Engineering an antibody Fv against a clostridial FeoA domain protein

An arginine stands out on one strand of the target, a FeoA domain protein from Clostridia. Its side chain offers both a hydrocarbon stem and a positively charged tip, and it lies between a hydrophobic stretch of strands and a loop bearing a tryptophan.

The target sequence is: MKNIMKLSEVPVNYTAKIINNHLKGLPKQRLLDLGIIKGSKIYVLRKSAWGDPTAYFVKGTCIALRVEEANNIEVELWD

The starting Fv is: VH: EVQLVESGGGLVQPGGSLRLSCAASGFTLRDYIMHWVRQAPGKGLEWVASIFARVNFISYADSVKGRFTISADTSKNTAYLQMNSLRAEDTAVYYCARQTLRPGDGDDEEYYWGQGTLVTVSS VL: DIQMTQSPSSLSASVGDRVTITCRASQSIFSYLAWYQQKPGKAPKLLIYSDTILQSGVPSRFSGSRSGTDFTLTISSLQPEDFATYYCQQFDILSFRWTFGQGTKVEIK

Predicted structure:
């Protein structure tokens, strides 16, 4: 069984698969509106120049998530 | 050793087509952002297009959108620029360039450039 | 729209002069600025990346700095081999787009 980890713990240039989204409110709705759900593959692109937020590629687009947001998303490494 | 070798340039009439190749060695092209940049004679640098083959993310400059197509063949470690409906203003040296997403700590150079290939669009 | 304004378009200087080139660009946490040197018939050579970091093998007389949206390339004491054209380049990771400044030609006085 693959280890479940926080999205914030996935290294740059790795792909993960979303297992659970524990976000609440508007941040959760934003991801759902983009079609980012359980089973979606999300690629870690690059940290910002300040180290936070991090840029991700998912569902054909780039998004930024702060560490607080990424901590609430459980994933497994896909690669 | 990292190398980028552009090829496929030449003389072409307006309205014609040309396909440029950027053969990469010393790294896995799929894991880097590949760019095409052009420079008209006596002019500045102009970004043309990018591809990140790992996720198939592609971007174009407005000046070439709809006429040029960037692509990559990861099995040949090669990027391409298909140029259609060529115009005199497309005359330039075309460079390919490699960009890492992991700059800084003893990893690859952030930007690495080929030597360029000349495209001349003239009657 | 991201706009890049590089100045001056050209300058004349003598060996030993301090040279400053400025690029105004977007101040985004996902945008990074680089500086290049280009000599006729050659590909651009990377000098500075990630706003201020000196590329390995580039002489220490070159430096990059930023203040808000203004980015500066400084050559502390111009050498004969530094007569060239200089470009700034911004990368936006969210769109994967590059934007170049118009260039600055540094000529011998």
């Amino acid at each position: 069984m693959k280890n479940i980890m926080k999205l914030s713990e996935v290294p740059v240039n790795y792909t993960a698969k979303i297992i659970n989204n524990h976000l609440k409110g508007l941040p959760k709705q934003r991801l759902l509106d983009l079609g980012i759900i359980k089973g979606s593959k999300i690629y870690v692109l690059r940290k910002s120049a300040w180290g936070d937020p991090t840029a991700y590629f998912v569902k054909g687009t780039c998004i930024a998530l702060r560490v607080e947001e990424a901590n609430n998303i459980e994933v497994e490494l896909w690669d | 050793e990292v190398q980028l070798v552009e090829s496929g340039g030449g003389l072409v009439q307006p309205g014609g087509s040309l396909r440029l190749s950027c053969a990469a060695s010393g790294f896995t092209l799929r894991d880097y952002i590949m760019h095409w940049v052009r420079q008209a004679p006596g002019k500045g640098l102009e970004w043309v297009a990018s591809i990140f083959a790992r996720v198939n993310f592609i971007s174009y400059a407005d000046s070439v959108k709809g006429r040029f197509t960037i692509s990559a063949d990861t099995s040949k470690n090669t990027a391409y620029l298909q140029m259609n409906s060529l115009r005199a203003e497309d005359t330039a040296v075309y460079y390919c360039a490699r960009q890492t997403l992991r700059p800084g700590d003893g990893d690859d150079e952030e930007y690495y450039w080929g030597q360029g290939t000349l495209v001349t669009v003239s009657s | 729209d991201i706009q890049m304004t590089q100045s001056p378009s050209s300058l004349s200087a003598s060996v030993g002069d301090r040279v400053t080139i400025t690029c105004r660009a977007s101040q985004s946490i996902f945008s990074y600025l680089a500086w290049y040197q280009q000599k006729p018939g050659k590909a651009p050579k990377l000098l500075i990346y990630s706003d201020t970091i000196l590329q390995s093998g580039v002489p220490s007389r070159f430096s990059g700095s930023r203040s808000g949206t203004d980015f500066t390339l400084t050559i502390s004491s111009l050498q004969p081999e530094d007569f060239a054209t200089y470009y700034c380049q911004q990368f936006d990771i969210l769109s994967f787009r590059w934007t170049f400044g118009q260039g600055t030609k540094v000529e011998i006085k």

All structures here are modeled, so every effect on binding is a prediction and not a measurement. Numbering runs sequentially along each chain and follows no antibody scheme. Binder residues always carry VH or VL, and residues without that prefix belong to the target.

At the start, VH Pro103, VL Tyr32 and VL Ile93 rest against the arginine, Arg46, while VH Glu110 pairs with its charge. CDR-H2 covers Tyr43, Leu45, Phe57 and Cys62, and CDR-L1 lies along the loop from Ser48 to Pro53.

The first round makes the substitution VL Y32F, and the binder is predicted to outbind the starting design. In CDR-L1, the tyrosine touches Arg46 and Ala49 and hydrogen-bonds to the Lys47 backbone. Phenylalanine gives up that bond, keeps both packing contacts and adds Ser48. The hydroxyl therefore seems dispensable, perhaps because its bond does not repay the cost of shedding water. This variant becomes the current lead.

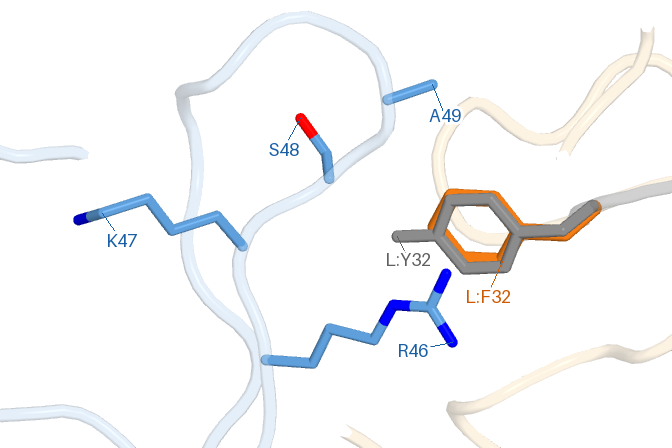
VL Y32F is shown with the old side chain in gray, the new one in orange, and target residues Arg46, Lys47, Ser48 and Ala49 in blue. Throughout, dashed lines are the polar contacts of just the one model drawn; the text counts only contacts that most of the models share.

Round 2 evaluates VL F30V with VL L94F, and the computed call is strongly unfavorable. VL Phe30 spreads over Ser48, Pro53, Thr54, Ala55 and Ala64, whereas VL Leu94 in CDR-L3 only grazes Ala55 and Cys62. The variant cannot be placed reliably on the target, so its contacts are unknown. Valine may be too small to replace the ring, or the new phenylalanine may crowd its neighbors.

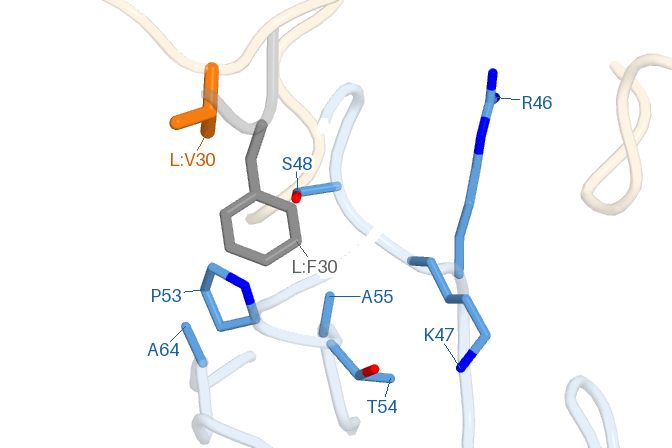
VL F30V, laid onto the earlier design's pose, is shown with target residues including Ser48, Pro53, Thr54 and Ala55.

Bearing VH F57L, VL F32E and VL I93W in round 3, the binder is predicted to bind much more strongly. VL Glu32 trades the ring's packing for a salt bridge to Arg46. In CDR-L3, VL Trp93 covers Leu45 and Arg46, where isoleucine meets Arg46 and Ala55. VH Leu57 in CDR-H2 keeps the contacts with Phe57 and Cys62.

Arg46 also gains hydrogen bonds from the backbones of VH Thr100 and VH Leu101, and packing from VL Phe30. Meanwhile VH Arg102 leaves Asn13, and VL Ile29 releases Ser48 and Ala49. Enclosing the arginine more fully plausibly outweighs these losses, though no single substitution can take the credit. All three are carried forward.

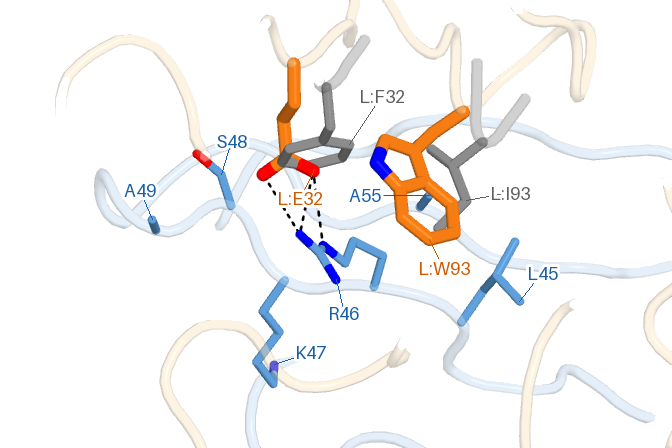
VL I93W and VL F32E are shown with target residues Leu45 through Ala49 and Ala55.

Compared with the current lead, the round 4 binder carrying VH L57W, VH T100E and VL F30Y shows a large loss of predicted affinity. In the lead, these positions respectively touch Phe57 and Cys62, bond to Arg46, and cover the surface around Pro53. All three side chains grow, so crowding is possible, but the variant yields no dependable complex from which to read a cause.

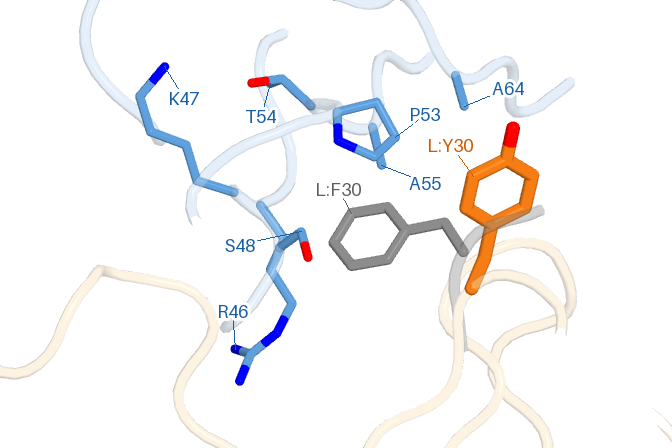
VL F30Y is shown with target residues including Arg46, Ser48, Pro53 and Ala55.

In round 5, VH E110D with VL S50F is expected to make the binder far inferior to the current lead. Aspartate keeps the charge of VH Glu110 in CDR-H3 but is one methylene shorter, and the salt bridge to Arg46 disappears. In CDR-L2, VL Phe50 leans on Arg46 and Ala49, and the serine's backbone bond to Trp50 is gone. VH Thr100 also loses its bond to Arg46, and VL Ile53 leaves Trp50. Either the short acid or the intruding ring could be responsible.

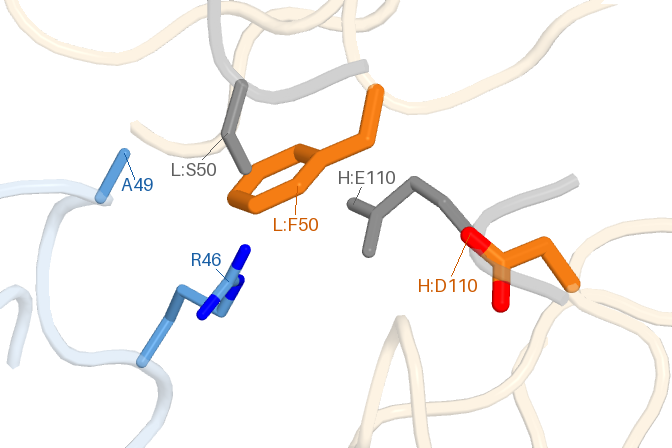
VL S50F and VH E110D are shown with target residues Arg46 and Ala49.

Round 6 tests VH T100I, and the predicted verdict is a loss. The threonine, in CDR-H3, bonds to Arg46 through its backbone, while isoleucine makes no lasting contact. The VH Glu110 salt bridge also breaks and CDR-H2 rearranges on Tyr43 and Leu45, although VL Ile29 regains Ser48 and Ala49. A side chain can thus affect a backbone bond, probably by changing how the loop sits.

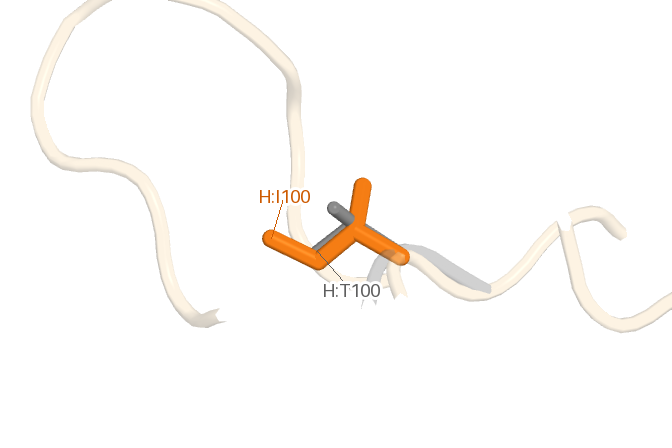
VH T100I is shown with the old binder laid onto the new pose and no target residue near enough to draw.

The binder with VH R54W, in round 7, is predicted to underperform the current lead by a wide margin. Both side chains rest on Tyr43 from CDR-H2, so the indole finds no new partner. Farther away, VH Leu101 loses its bond to Arg46 and VL Ile53 leaves Trp50. The local contacts do not explain the drop, though a rigid ring may shift the binder where a flexible chain would adapt.

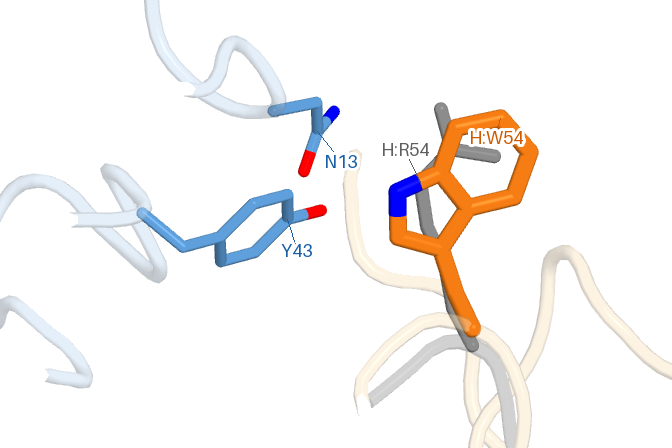
VH R54W is shown with target residues Asn13 and Tyr43.

Round 8 evaluates VL S50L with VL L94T, and the computed call is neutral. VL Leu50 lacks the serine's backbone bond to Trp50 and only brushes the target. VL Leu94 by now touches Cys62, Ile63 and Ala64, of which threonine keeps only Ala64. New contacts may compensate, since VH Arg54 bonds to Tyr43 while VH Leu57 and VH Leu101 reach Leu45. Neither substitution is kept.

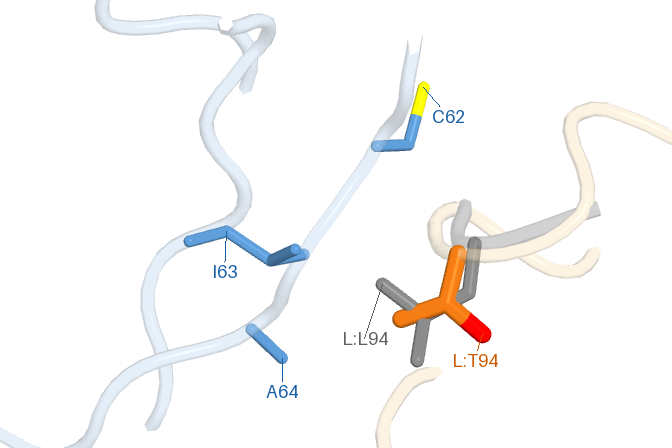
VL L94T is shown with target residues Cys62, Ile63 and Ala64.

Bearing VL L94Y in round 9, the binder is predicted to bind much less strongly. Tyrosine retains Ile63 but loses the leucine's contacts with Cys62 and Ala64, so the larger residue covers less of the strand. Given the tolerated threonine variant and the poor phenylalanine variant of round 2, this spot appears to suit a compact side chain.

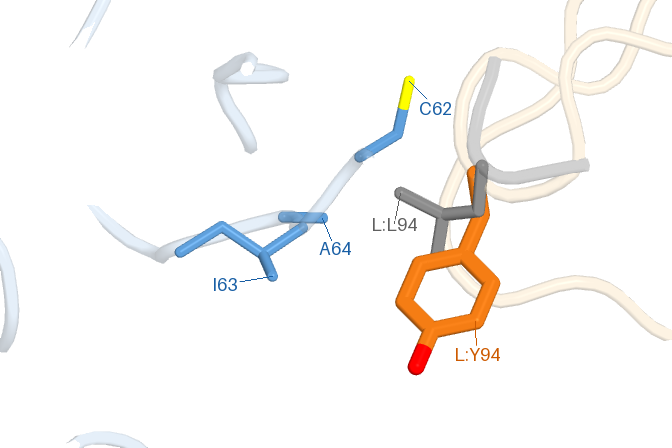
VL L94Y is shown with target residues Cys62, Ile63 and Ala64.

Against the current lead, the round 10 binder carrying VH P103R and VL F30L shows a loss of modeled affinity. Like the proline, VH Arg103 in CDR-H3 touches Arg46. It adds Ala49 and a bond to the Lys47 backbone, but brings its positive charge close to that of Arg46. VL Leu30 keeps most of the ring's contacts yet misses Arg46, and the VH Thr100 bond is lost too. Repulsion and thinner packing may both contribute.

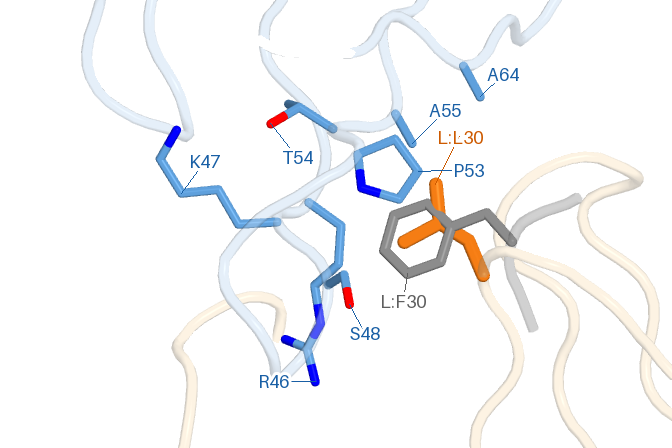
VL F30L is shown with target residues including Arg46, Ser48, Pro53 and Ala55.

In round 11, VL T52S is expected to leave the binder on par with the current lead. Threonine and serine alike only skim Trp50 from CDR-L2, so removing a methyl group at this edge of the interface seems to matter little. The lead keeps its threonine.

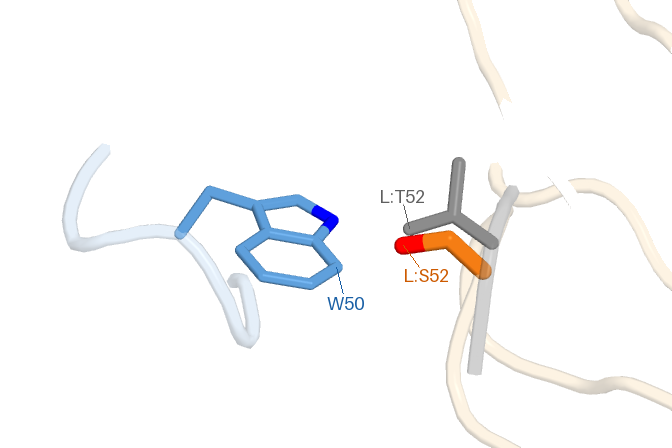
VL T52S is shown with target residue Trp50.

Round 12 tests VH V55F with VH P103G, and the predicted verdict is a large loss. In CDR-H2, phenylalanine meets Tyr43 and Phe57 just as valine does, while nearby VH Leu57 loses Cys62. Glycine gives up most of the proline's contact with Arg46. Extra bulk in one loop and extra flexibility in the other are both plausible costs.

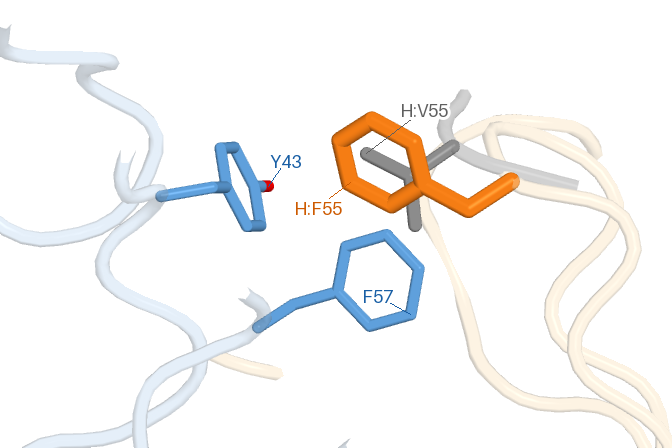
VH V55F is shown with target residues Tyr43 and Phe57.

The binder with VH R54K and VH P103M, in round 13, is predicted to outbind the current lead. Lysine preserves the packing on Tyr43 and adds a hydrogen bond to Asn13. Methionine also settles against Asn13, in place of the proline's contact with Arg46. Engaging this asparagine from two loops may explain the gain, although the shares cannot be separated. Both substitutions join the current lead.

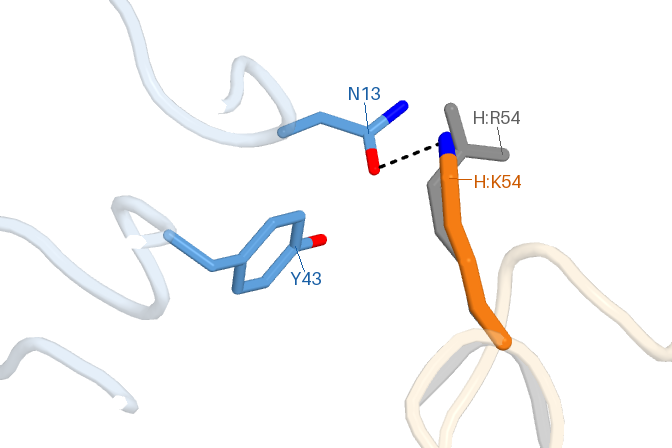
VH R54K is shown with target residues Asn13 and Tyr43.

Round 14 evaluates VL E32N with VL W93L, and the computed call is strongly unfavorable. The shorter, neutral asparagine loses the salt bridge to Arg46, and leucine keeps Arg46 but no longer reaches Leu45. VH Thr100 and VH Glu110 also let go of Arg46, and VH Lys54 of Asn13. The network around the arginine seems to unravel, and new VL Ile29 contacts with Trp50 and Pro53 do not make up for it.

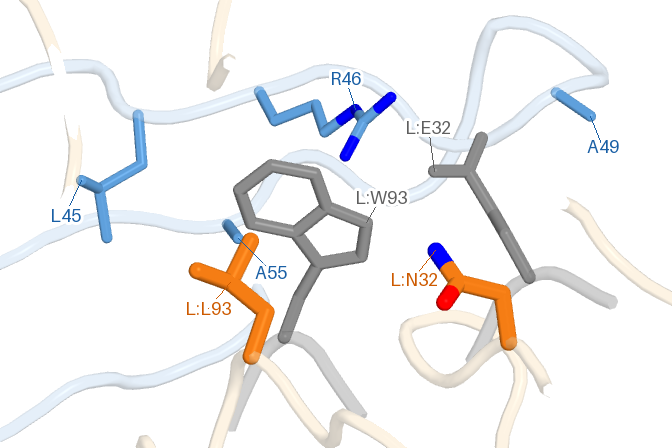
VL W93L and VL E32N are shown with target residues Leu45, Arg46, Ala49 and Ala55.

Bearing VH R102Q in round 15, the binder is predicted to bind far less strongly. In the current lead, this CDR-H3 arginine bonds to the Lys47 backbone despite lying near the like charge of Arg46. Glutamine removes the repulsion but also the bond, and hardly reaches the target. Packing shifts on Tyr43 and Leu45, and the VH Thr100 bond breaks. The arginine's anchoring is apparently worth more than its electrostatic cost.

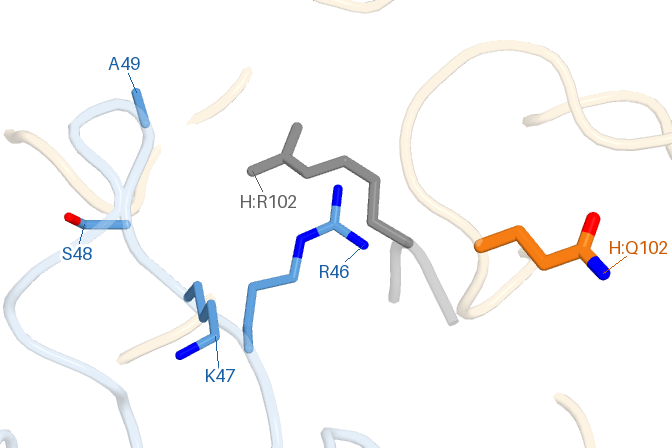
VH R102Q is shown with target residues Arg46, Lys47, Ser48 and Ala49.

Relative to the current lead, the round 16 binder carrying VH R102H, VL F30M and VL W93S shows a large loss of computed affinity. Histidine keeps the Lys47 backbone bond and adds a bond to Arg46. Methionine, however, exchanges Arg46 for Ala64, and serine scarcely touches Leu45 and Arg46. Removing two aromatic rings is a likely cost, even though VL Phe91 now meets Arg46, but none of the three changes is isolated.

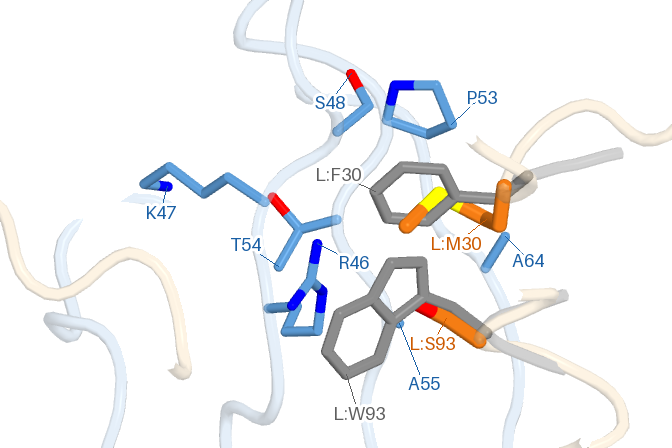
VL F30M and VL W93S are shown with target residues including Arg46, Pro53, Ala55 and Ala64.

In round 17, VH R102L with VL E32F is expected to make the binder far inferior to the current lead. No trustworthy complex emerges, but these nonpolar side chains can supply neither the bond to Lys47 nor the salt bridge to Arg46. VL Phe32 improves on tyrosine in round 1, whereas here it displaces a charged partner in a changed interface, alongside a second substitution.

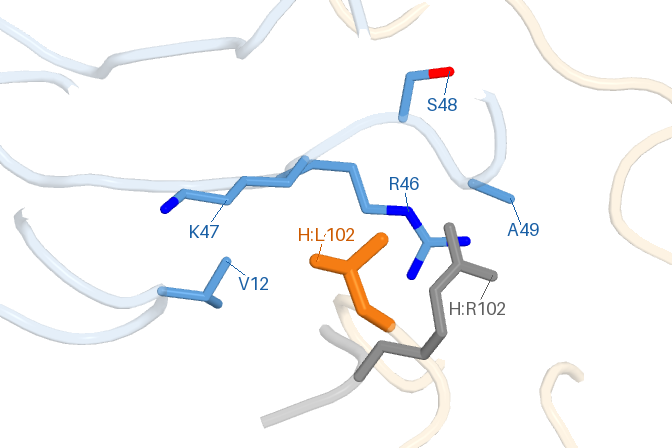
VH R102L, laid onto the earlier design's pose, is shown with target residues Val12 and Arg46 through Ala49.

Round 18 tests VH V55I with VH R102E, and the predicted verdict is a large loss. Isoleucine keeps the valine's contacts with Tyr43 and Phe57. Glutamate could in principle pair with Arg46, yet only grazes it and forfeits the Lys47 bond. VH Lys54 leaves Tyr43 and the VH Thr100 bond breaks, echoing round 15. This points to the missing arginine without clearing the isoleucine.

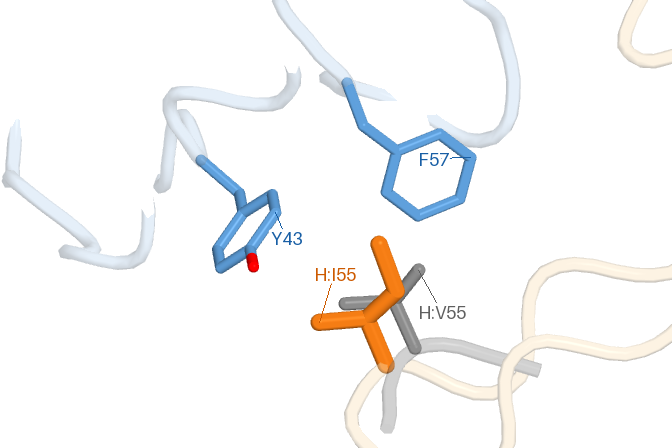
VH V55I is shown with target residues Tyr43 and Phe57.

The best design overall is the lead from round 13, which is predicted to bind far better than the start and has a confidently modeled interface. It carries VH R54K, VH F57L, VH P103M, VL Y32E and VL I93W.

Its sequence is: VH: EVQLVESGGGLVQPGGSLRLSCAASGFTLRDYIMHWVRQAPGKGLEWVASIFAKVNLISYADSVKGRFTISADTSKNTAYLQMNSLRAEDTAVYYCARQTLRMGDGDDEEYYWGQGTLVTVSS VL: DIQMTQSPSSLSASVGDRVTITCRASQSIFSELAWYQQKPGKAPKLLIYSDTILQSGVPSRFSGSRSGTDFTLTISSLQPEDFATYYCQQFDWLSFRWTFGQGTKVEIK

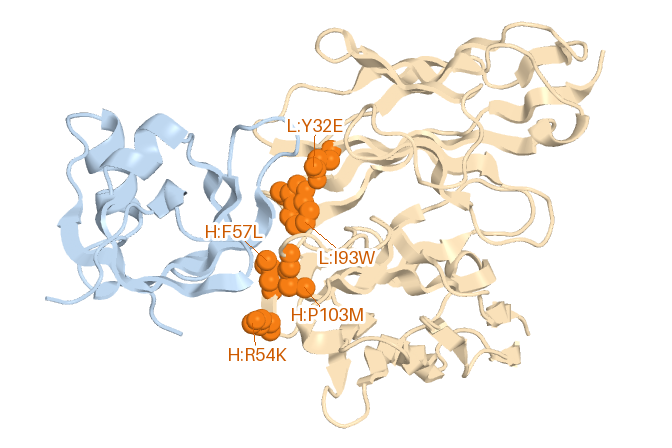
The final complex is shown with the target in pale blue, the binder in pale orange and the side chains that differ from the start as orange spheres.

Above all, the predictions favor a binder that encloses Arg46. VL Glu32 and VH Glu110 supply acids long enough to reach it, VH Thr100 offers a backbone hydrogen bond, and the rings of VL Phe30 and VL Trp93 cover it while extending to Pro53 and Leu45, respectively. Beside them, VH Arg102 holds the Lys47 backbone.

Around this center, the models prefer moderately sized hydrophobic residues, namely VH Val55 on Tyr43 and Phe57, VH Leu57 on Phe57 and Cys62, and VL Leu94 along Cys62 to Ala64. They also favor the pair VH Lys54 and VH Met103 against Asn13.

The clearest things to avoid, each tested alone, are tryptophan at VH 54, tyrosine at VL 94, isoleucine at VH 100 and glutamine at VH 102. Combined substitutions also argue, less directly, against other replacements for VH Arg102, against shortening or neutralizing the two glutamates, and against stripping the aromatic cover from Arg46.